The binder covered a patch of helices and loops on a cytochrome c domain-containing protein from Terriglobia, a surface that mixed charged side chains, nonpolar side chains and exposed backbone.

Target sequence: MRLWHLTLPVLAAGLLYGQPQKPVEGGETIYRQRCGGCHGLDGKAQTAIGKKEGMRDLTSADVQKESDTQLTRTIANGRGRMPAYEMILGDERIKAVVGYIREMKQ

The starting design was a 72-residue minibinder: QEVFDGVDLDEDFFRFQYDFMMEVTKLKRRGKEITKRRVRRAYRKALKRNPNADRELARRLLRAYMKQYLGQ

Predicted starting complex, target first:
């Protein structure tokens, strides 16, 4: 007689480790409210502000190959005509935005 | 969830937000202490440049900045 229930714990453990990585909660909302006016809702920086100020295309390979640490630092400190966001967002919210930007790679 | 939940933001407001954030960023880059007075000056300067920006949303942004950074 074979006991089928002995395999159920393995499936539960697999679910915990196999779940898709999701952006930190709030990343999309923060992006739309703080970043989208310059970078666009699609990240391509084809807005009036994005073209005028020379904002980067967030979907580009150049941006997407940067590490999470590099993207976080750029958003926190600003770069050129991009403002610094550390003071209004803080570290956790900047990381949430970075997670959302990674979804734009598709 | 956020300061602007349930509100559609327009280009006039995004231009104001950009100008305000850049004014404060310039203060930080110059090594200036970010005080309430300097933040309010940056806010007024950004509003003057953006007369069509929604004033209530602009006030919400200022309050969020004061609360998050200056503990107000």

Binding was never measured, and all structures and effects described here came from a model that predicts structure. The binder met the target mainly through its first and third helices and an N-terminal loop. Each substitution was made in the binder and compared with the best design so far.

## Round 1: Tyr69Trp

Tyr69Trp left predicted affinity about the same and was not kept. Both rings packed against target Met87 from the binder's third helix, and the larger indole found no new partner.

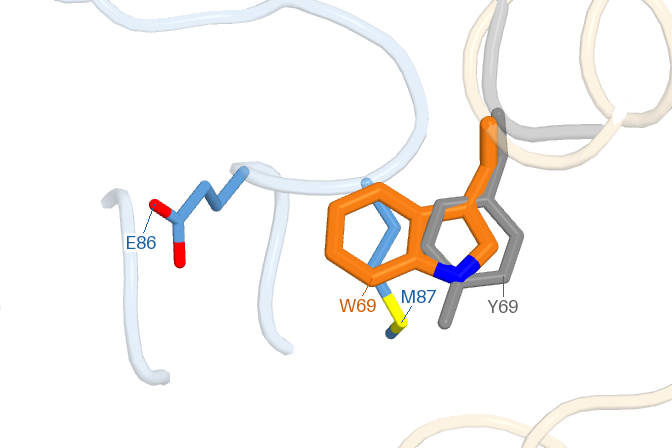
Tyr69Trp near target Glu86 and Met87, with the old side chain in gray, the new one in orange and target residues in blue. Throughout, dashed lines are the polar contacts of just the one model drawn; the discussion ignores those that don't recur across predictions.

## Round 2: Phe14Tyr

With Phe14Tyr, predicted binding was essentially unchanged, so phenylalanine stayed. Either ring on the first helix rested on target Gly37, and tyrosine added a hydrogen bond to the backbone of target Arg32. That bond may only have repaid the cost of taking the hydroxyl out of water.

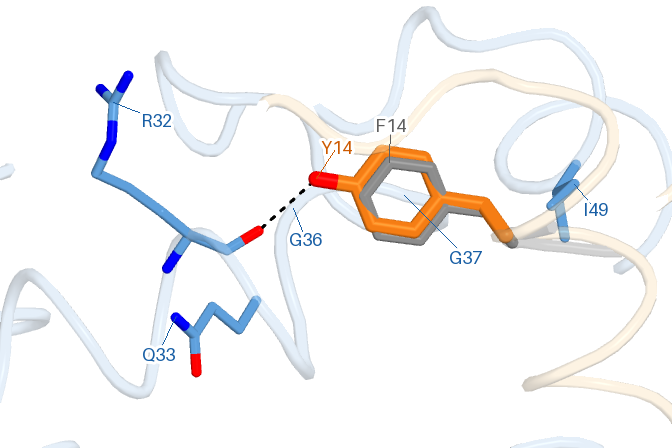
Phe14Tyr beside target Arg32, Gln33 and Gly37.

## Round 3: Lys28Glu

Lys28Glu made predicted binding far weaker and was discarded. Lysine, on the first helix, had formed a salt bridge with target Glu86 and lain against target Met87. The variant could not be placed reliably, so its contacts are unknown, but repulsion between two carboxylates is a plausible cause.

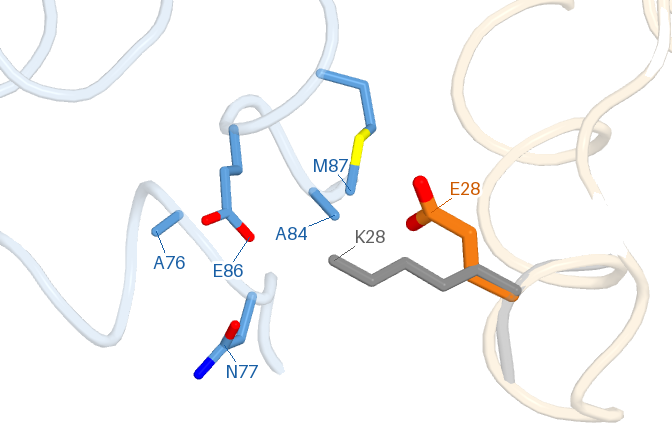
Lys28Glu, overlaid on the earlier design's pose, near target Glu86 and Met87.

## Round 4: Glu11Leu

After Glu11Leu, predicted affinity fell sharply, and glutamate was retained. This first-helix residue had only grazed target Ala48. Leucine reached target Ile49, but binder Leu9 lost its contact with target Gln33, and binder Gln17 lost its hydrogen bond to that residue's backbone. The new nonpolar contact may have come at the expense of the fit nearby.

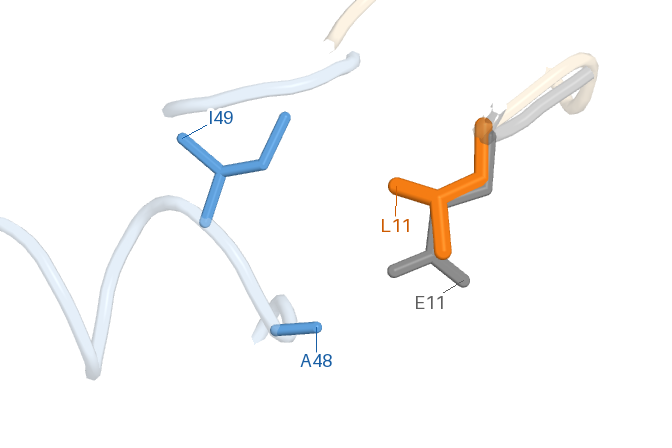
Glu11Leu with target Ala48 and Ile49.

## Round 5: Asp5Glu

Asp5Glu was equivalent by the score and was not adopted. Aspartate in the N-terminal loop just brushed target Gln33, and the longer glutamate made no lasting contact, so there was apparently little to lose.

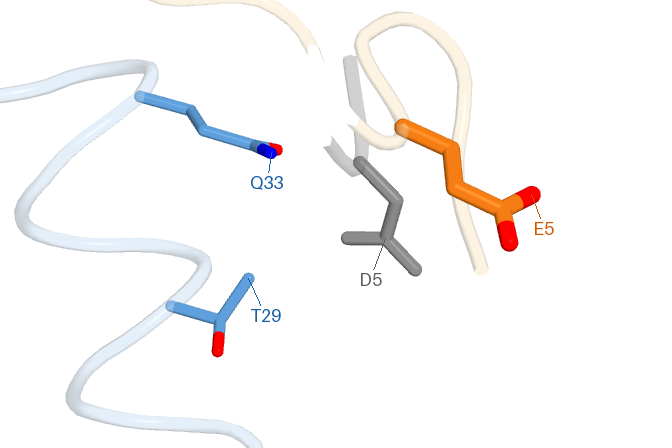
Asp5Glu near target Thr29 and Gln33.

## Round 6: Gln17Thr

Gln17Thr was far inferior by the score and was dropped. From the first helix, glutamine had hydrogen-bonded to the backbone of target Gln33 and to target Arg34, against which it also packed. The variant had no dependable predicted pose. Threonine, short and branched close to the backbone, probably could not reach those partners.

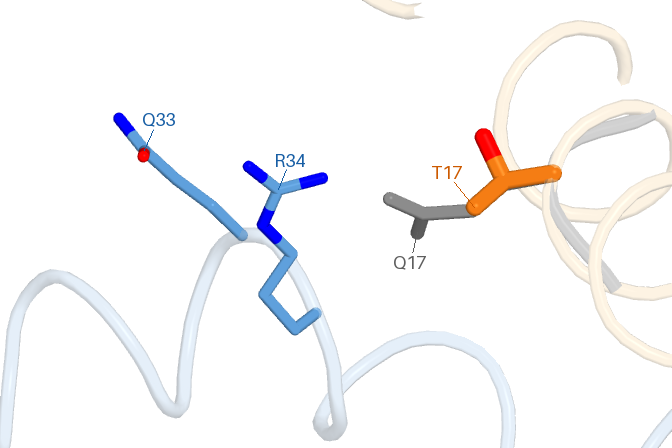
Gln17Thr, overlaid on the earlier design's pose, beside target Gln33 and Arg34.

## Round 7: Arg15Gln

Arg15Gln had little effect on predicted affinity, and arginine remained. Both first-helix side chains touched target Ile49. Glutamine gave up a salt bridge with target Glu53 but also removed a positive charge from beside target Lys52, and the two effects may have cancelled.

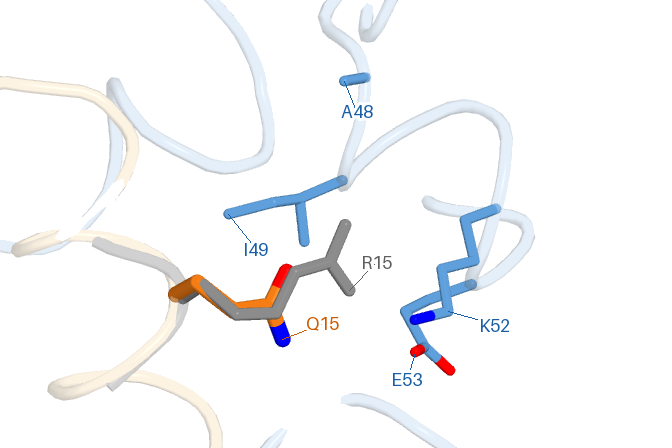
Arg15Gln facing target Ile49, Lys52 and Glu53.

## Round 8: Tyr65Arg

With Tyr65Arg, predicted binding was much weaker, and the variant was set aside. Tyrosine on the third helix had covered target Met87 and Ile88. Arginine held only Ile88 and brought a like charge near target Arg34. Binder Tyr69 gained contact with Ile88, but binder Phe4, Leu9 and Gln17 lost interactions with target Gln33. Repulsion and poorer nonpolar packing probably both contributed.

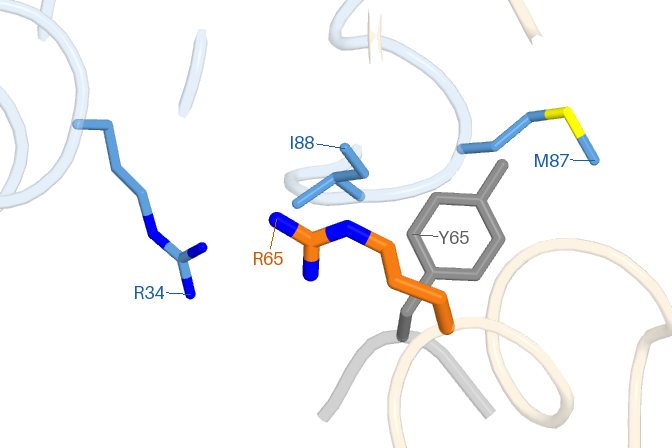
Tyr65Arg among target Arg34, Met87 and Ile88.

## Round 9: Arg29Leu

Arg29Leu caused a large fall in predicted affinity and was not kept. Arginine had reached from the first helix to hydrogen-bond with the backbone of target Gly80. Leucine, whose side chain cannot form such a bond, had no stable partner. Binder Gln68 also left target Ile88, and new contacts from binder Phe14 and Gln17 to target Gln33 and Arg34 evidently did not compensate.

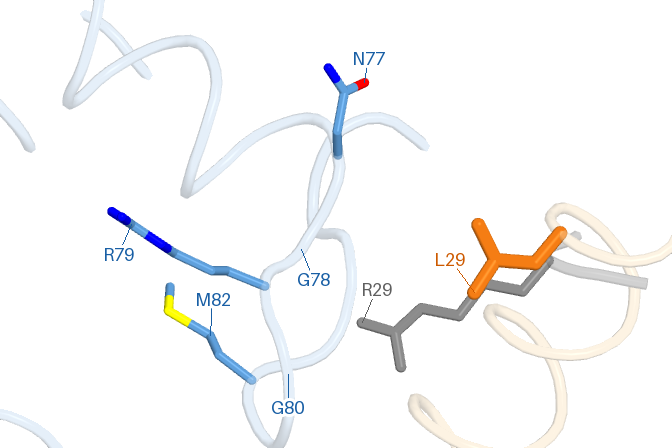
Arg29Leu beside target Asn77, Gly80 and Met82.

## Round 10: Tyr65Leu

With Tyr65Leu, predicted affinity rose, and the variant became the best design so far. Leucine preserved the packing against target Met87 and Ile88. Binder Gln68 now also touched Met87, and binder Gln17 added a hydrogen bond to the backbone of target Arg34. A smaller nonpolar side chain may have let the surrounding residues settle more closely.

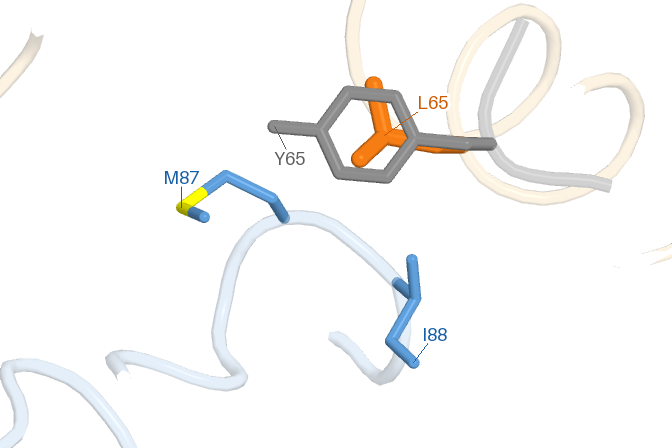
Tyr65Leu against target Met87 and Ile88.

## Round 11: Arg29Tyr

Arg29Tyr, made in the Leu65 design, left predicted binding comparable and was not carried forward. Arginine had bonded to the backbone of target Gly80 and Met82, whereas tyrosine bonded to that of target Asn77. Elsewhere, target Ile88 exchanged its contact with binder Leu65 for one with binder Ala64. Set against Arg29Leu, the result suggested that a backbone hydrogen bond here mattered more than its exact partner.

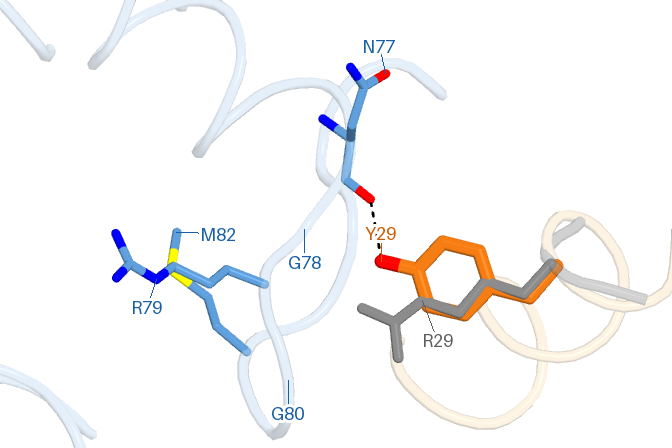
Arg29Tyr with target Asn77, Gly80 and Met82.

## Round 12: Tyr69His

Tyr69His gave stronger predicted binding and joined Leu65 in the best design so far. Histidine lay against target Met87, as tyrosine had. New packing appeared elsewhere, from binder Lys28, Ala64 and Gln68 to target Ala84, Ile88 and Leu89, respectively. Since tryptophan had brought no gain in the starting design, the compact ring may have helped by allowing a closer approach.

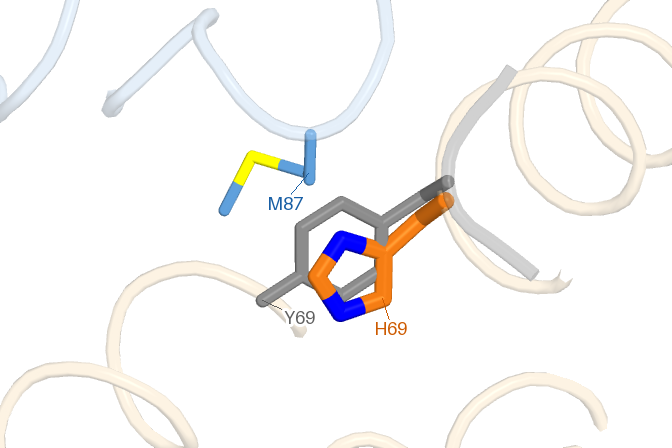
Tyr69His next to target Met87.

## Round 13: Gln17Glu

Gln17Glu was inferior by the score, so glutamine stayed. Glutamate formed a salt bridge with target Arg34 but lost the hydrogen bonds to the backbone of target Gln33 and Arg34, and binder Met21 parted from target Met87. An amide can donate hydrogen bonds to backbone carbonyls and a carboxylate cannot, which likely outweighed the favorable charge.

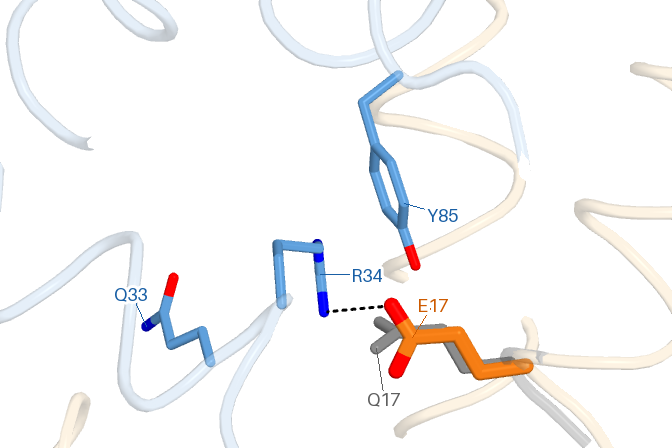
Gln17Glu near target Gln33, Arg34 and Tyr85.

## Round 14: Arg29Trp

With Arg29Trp, predicted affinity held roughly steady, and arginine was retained. Tryptophan traded the backbone hydrogen bonds to target Gly80 and Met82 for one to target Asn77, and lay along target Gly78, Arg79 and Gly80. Binder Lys28 also reached Asn77. As with tyrosine, a replacement bond seemed sufficient, while the extra packing brought no net gain.

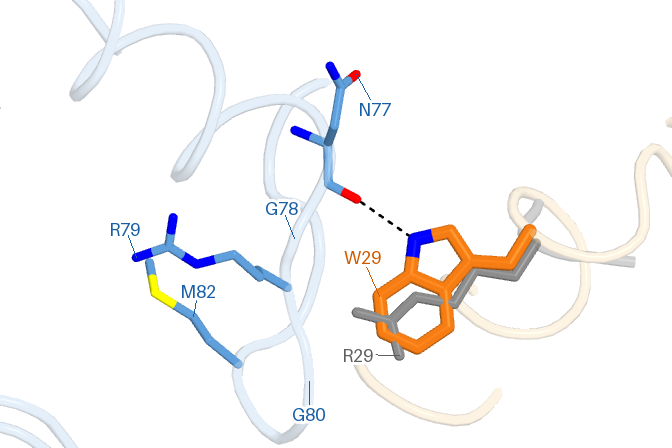
Arg29Trp alongside target Asn77, Gly78, Arg79 and Gly80.

## Round 15: Glu2Gln

Glu2Gln made no appreciable difference to predicted binding and was not adopted. Neither residue at this loop position engaged the target consistently. Binder Leu9 lost its contact with target Gln33, which suggested that this contact alone was dispensable.

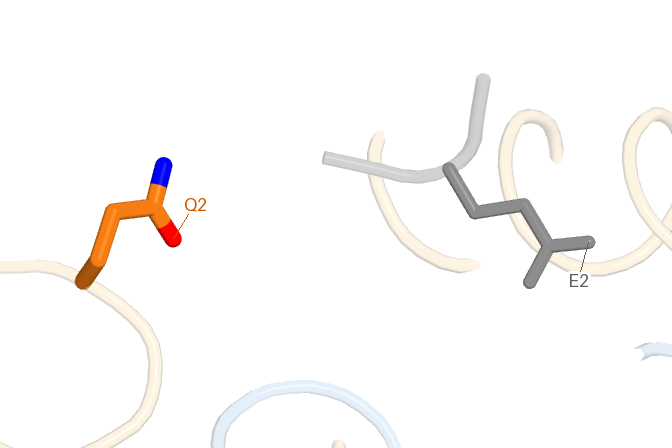
Glu2Gln, with the old binder overlaid on the new pose and no target residue close enough to draw.

## Round 16: Leu61Ile

Leu61Ile was level by the score, leaving leucine in place. Leucine on the third helix had packed against target Ile88, while isoleucine only skimmed that residue and target Arg34. Close packing from this position apparently contributed little.

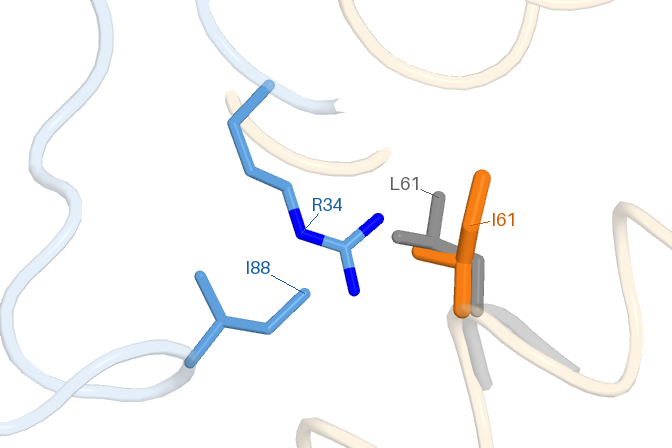
Leu61Ile near target Arg34 and Ile88.

## Round 17: Thr25Trp

After Thr25Trp, predicted affinity fell steeply, and the variant was discarded. Threonine on the first helix had fitted against target Pro83 and Ala84 and hydrogen-bonded to the Ala84 backbone. Tryptophan spread over more of that loop and bonded to the backbone of target Asn77 instead, while binder Glu2 gained a contact with target Glu25. However, binder Arg29 lost its bonds to the target backbone, and binder Lys28 left Ala84. The bulky ring probably displaced interactions worth more than those it added.

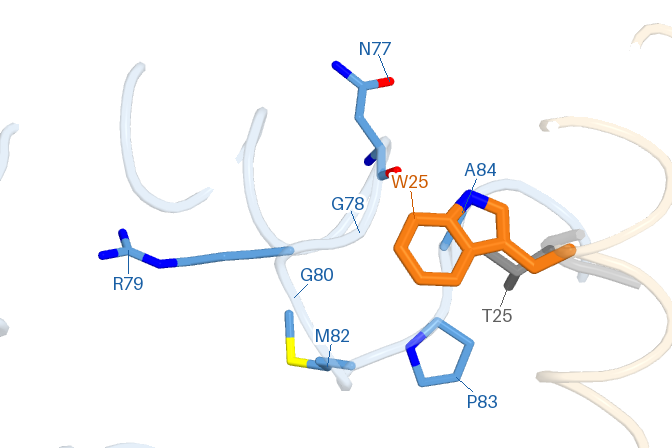
Thr25Trp with target Asn77, Gly80, Met82, Pro83 and Ala84.

## Round 18: Lys28Ile

Lys28Ile weakened predicted binding and was not kept. Lysine's salt bridge with target Glu86 and its packing against target Ala84 disappeared. The new isoleucine and binder Ile34 touched target Met87, while binder Met21 ceased to. Together with Lys28Glu, this suggested that removing the positive charge was costly and reversing it more so.

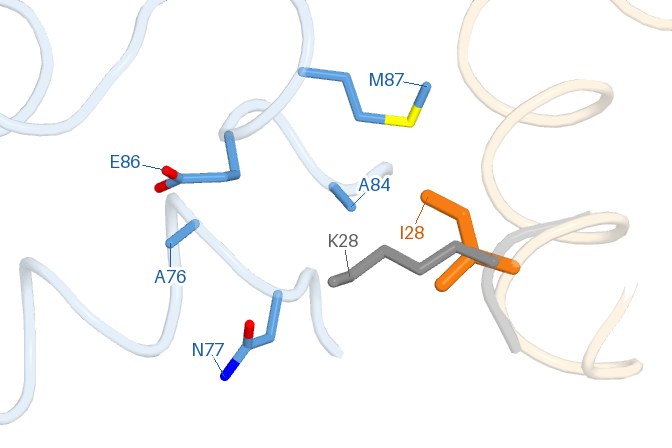
Lys28Ile beside target Ala84, Glu86 and Met87.

## Round 19: Leu65Ile

Leu65Ile was far inferior by the score, and leucine stayed. Isoleucine kept the contact with target Ile88 but not with target Met87. Binder Gln17 lost its bond to the backbone of target Gln33, and binder Met21 and Lys28 separated from target Met87 and Ala84, respectively. Because the two side chains are isomers, shape was the likely cause, with branching next to the backbone disturbing the fit.

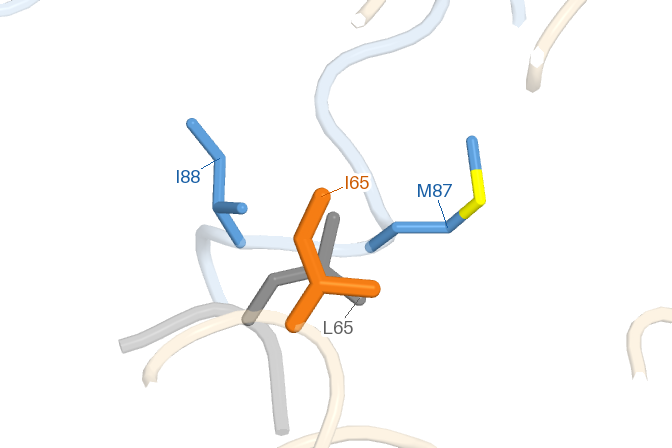
Leu65Ile facing target Met87 and Ile88.

## The final design

The best design overall carried Tyr65Leu/Tyr69His, and its predicted binding was far stronger than that of the starting design, with a confidently modelled interface.

Final sequence: QEVFDGVDLDEDFFRFQYDFMMEVTKLKRRGKEITKRRVRRAYRKALKRNPNADRELARRLLRALMKQHLGQ

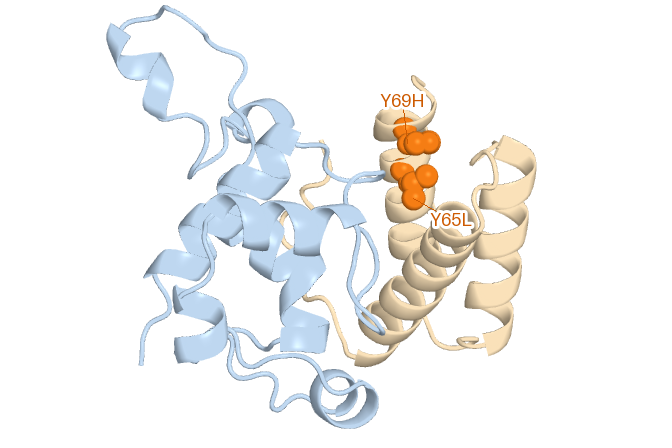
The final complex, with the target in pale blue, the binder in pale orange and the Tyr65Leu/Tyr69His side chains as orange spheres.

## What the predictions favored

The predictions favored compact side chains on the binder's third helix over target Met87 and Ile88: leucine at position 65 and histidine at 69. On the first helix, they favored specific polar interactions. These were glutamine at 17 for target Gln33 and Arg34, threonine at 25 for the backbone of target Ala84, and lysine at 28 for target Glu86. Position 29 accepted arginine, tyrosine or tryptophan, each able to hydrogen-bond to the target backbone. Binder Tyr18, Met21 and Met22 packed around target Pro83 but were never varied, so their preferences remain unknown. The substitutions tried at binder positions 2, 5, 14, 15 and 61 mattered little.

The predictions disfavored a positive charge or branching next to the backbone at binder position 65, a shorter or acidic residue at 17, bulk at 25, loss of the positive charge at 28, and leucine at 11 or 29. Added nonpolar contact did not raise predicted affinity when it came with the loss of an existing hydrogen bond or salt bridge.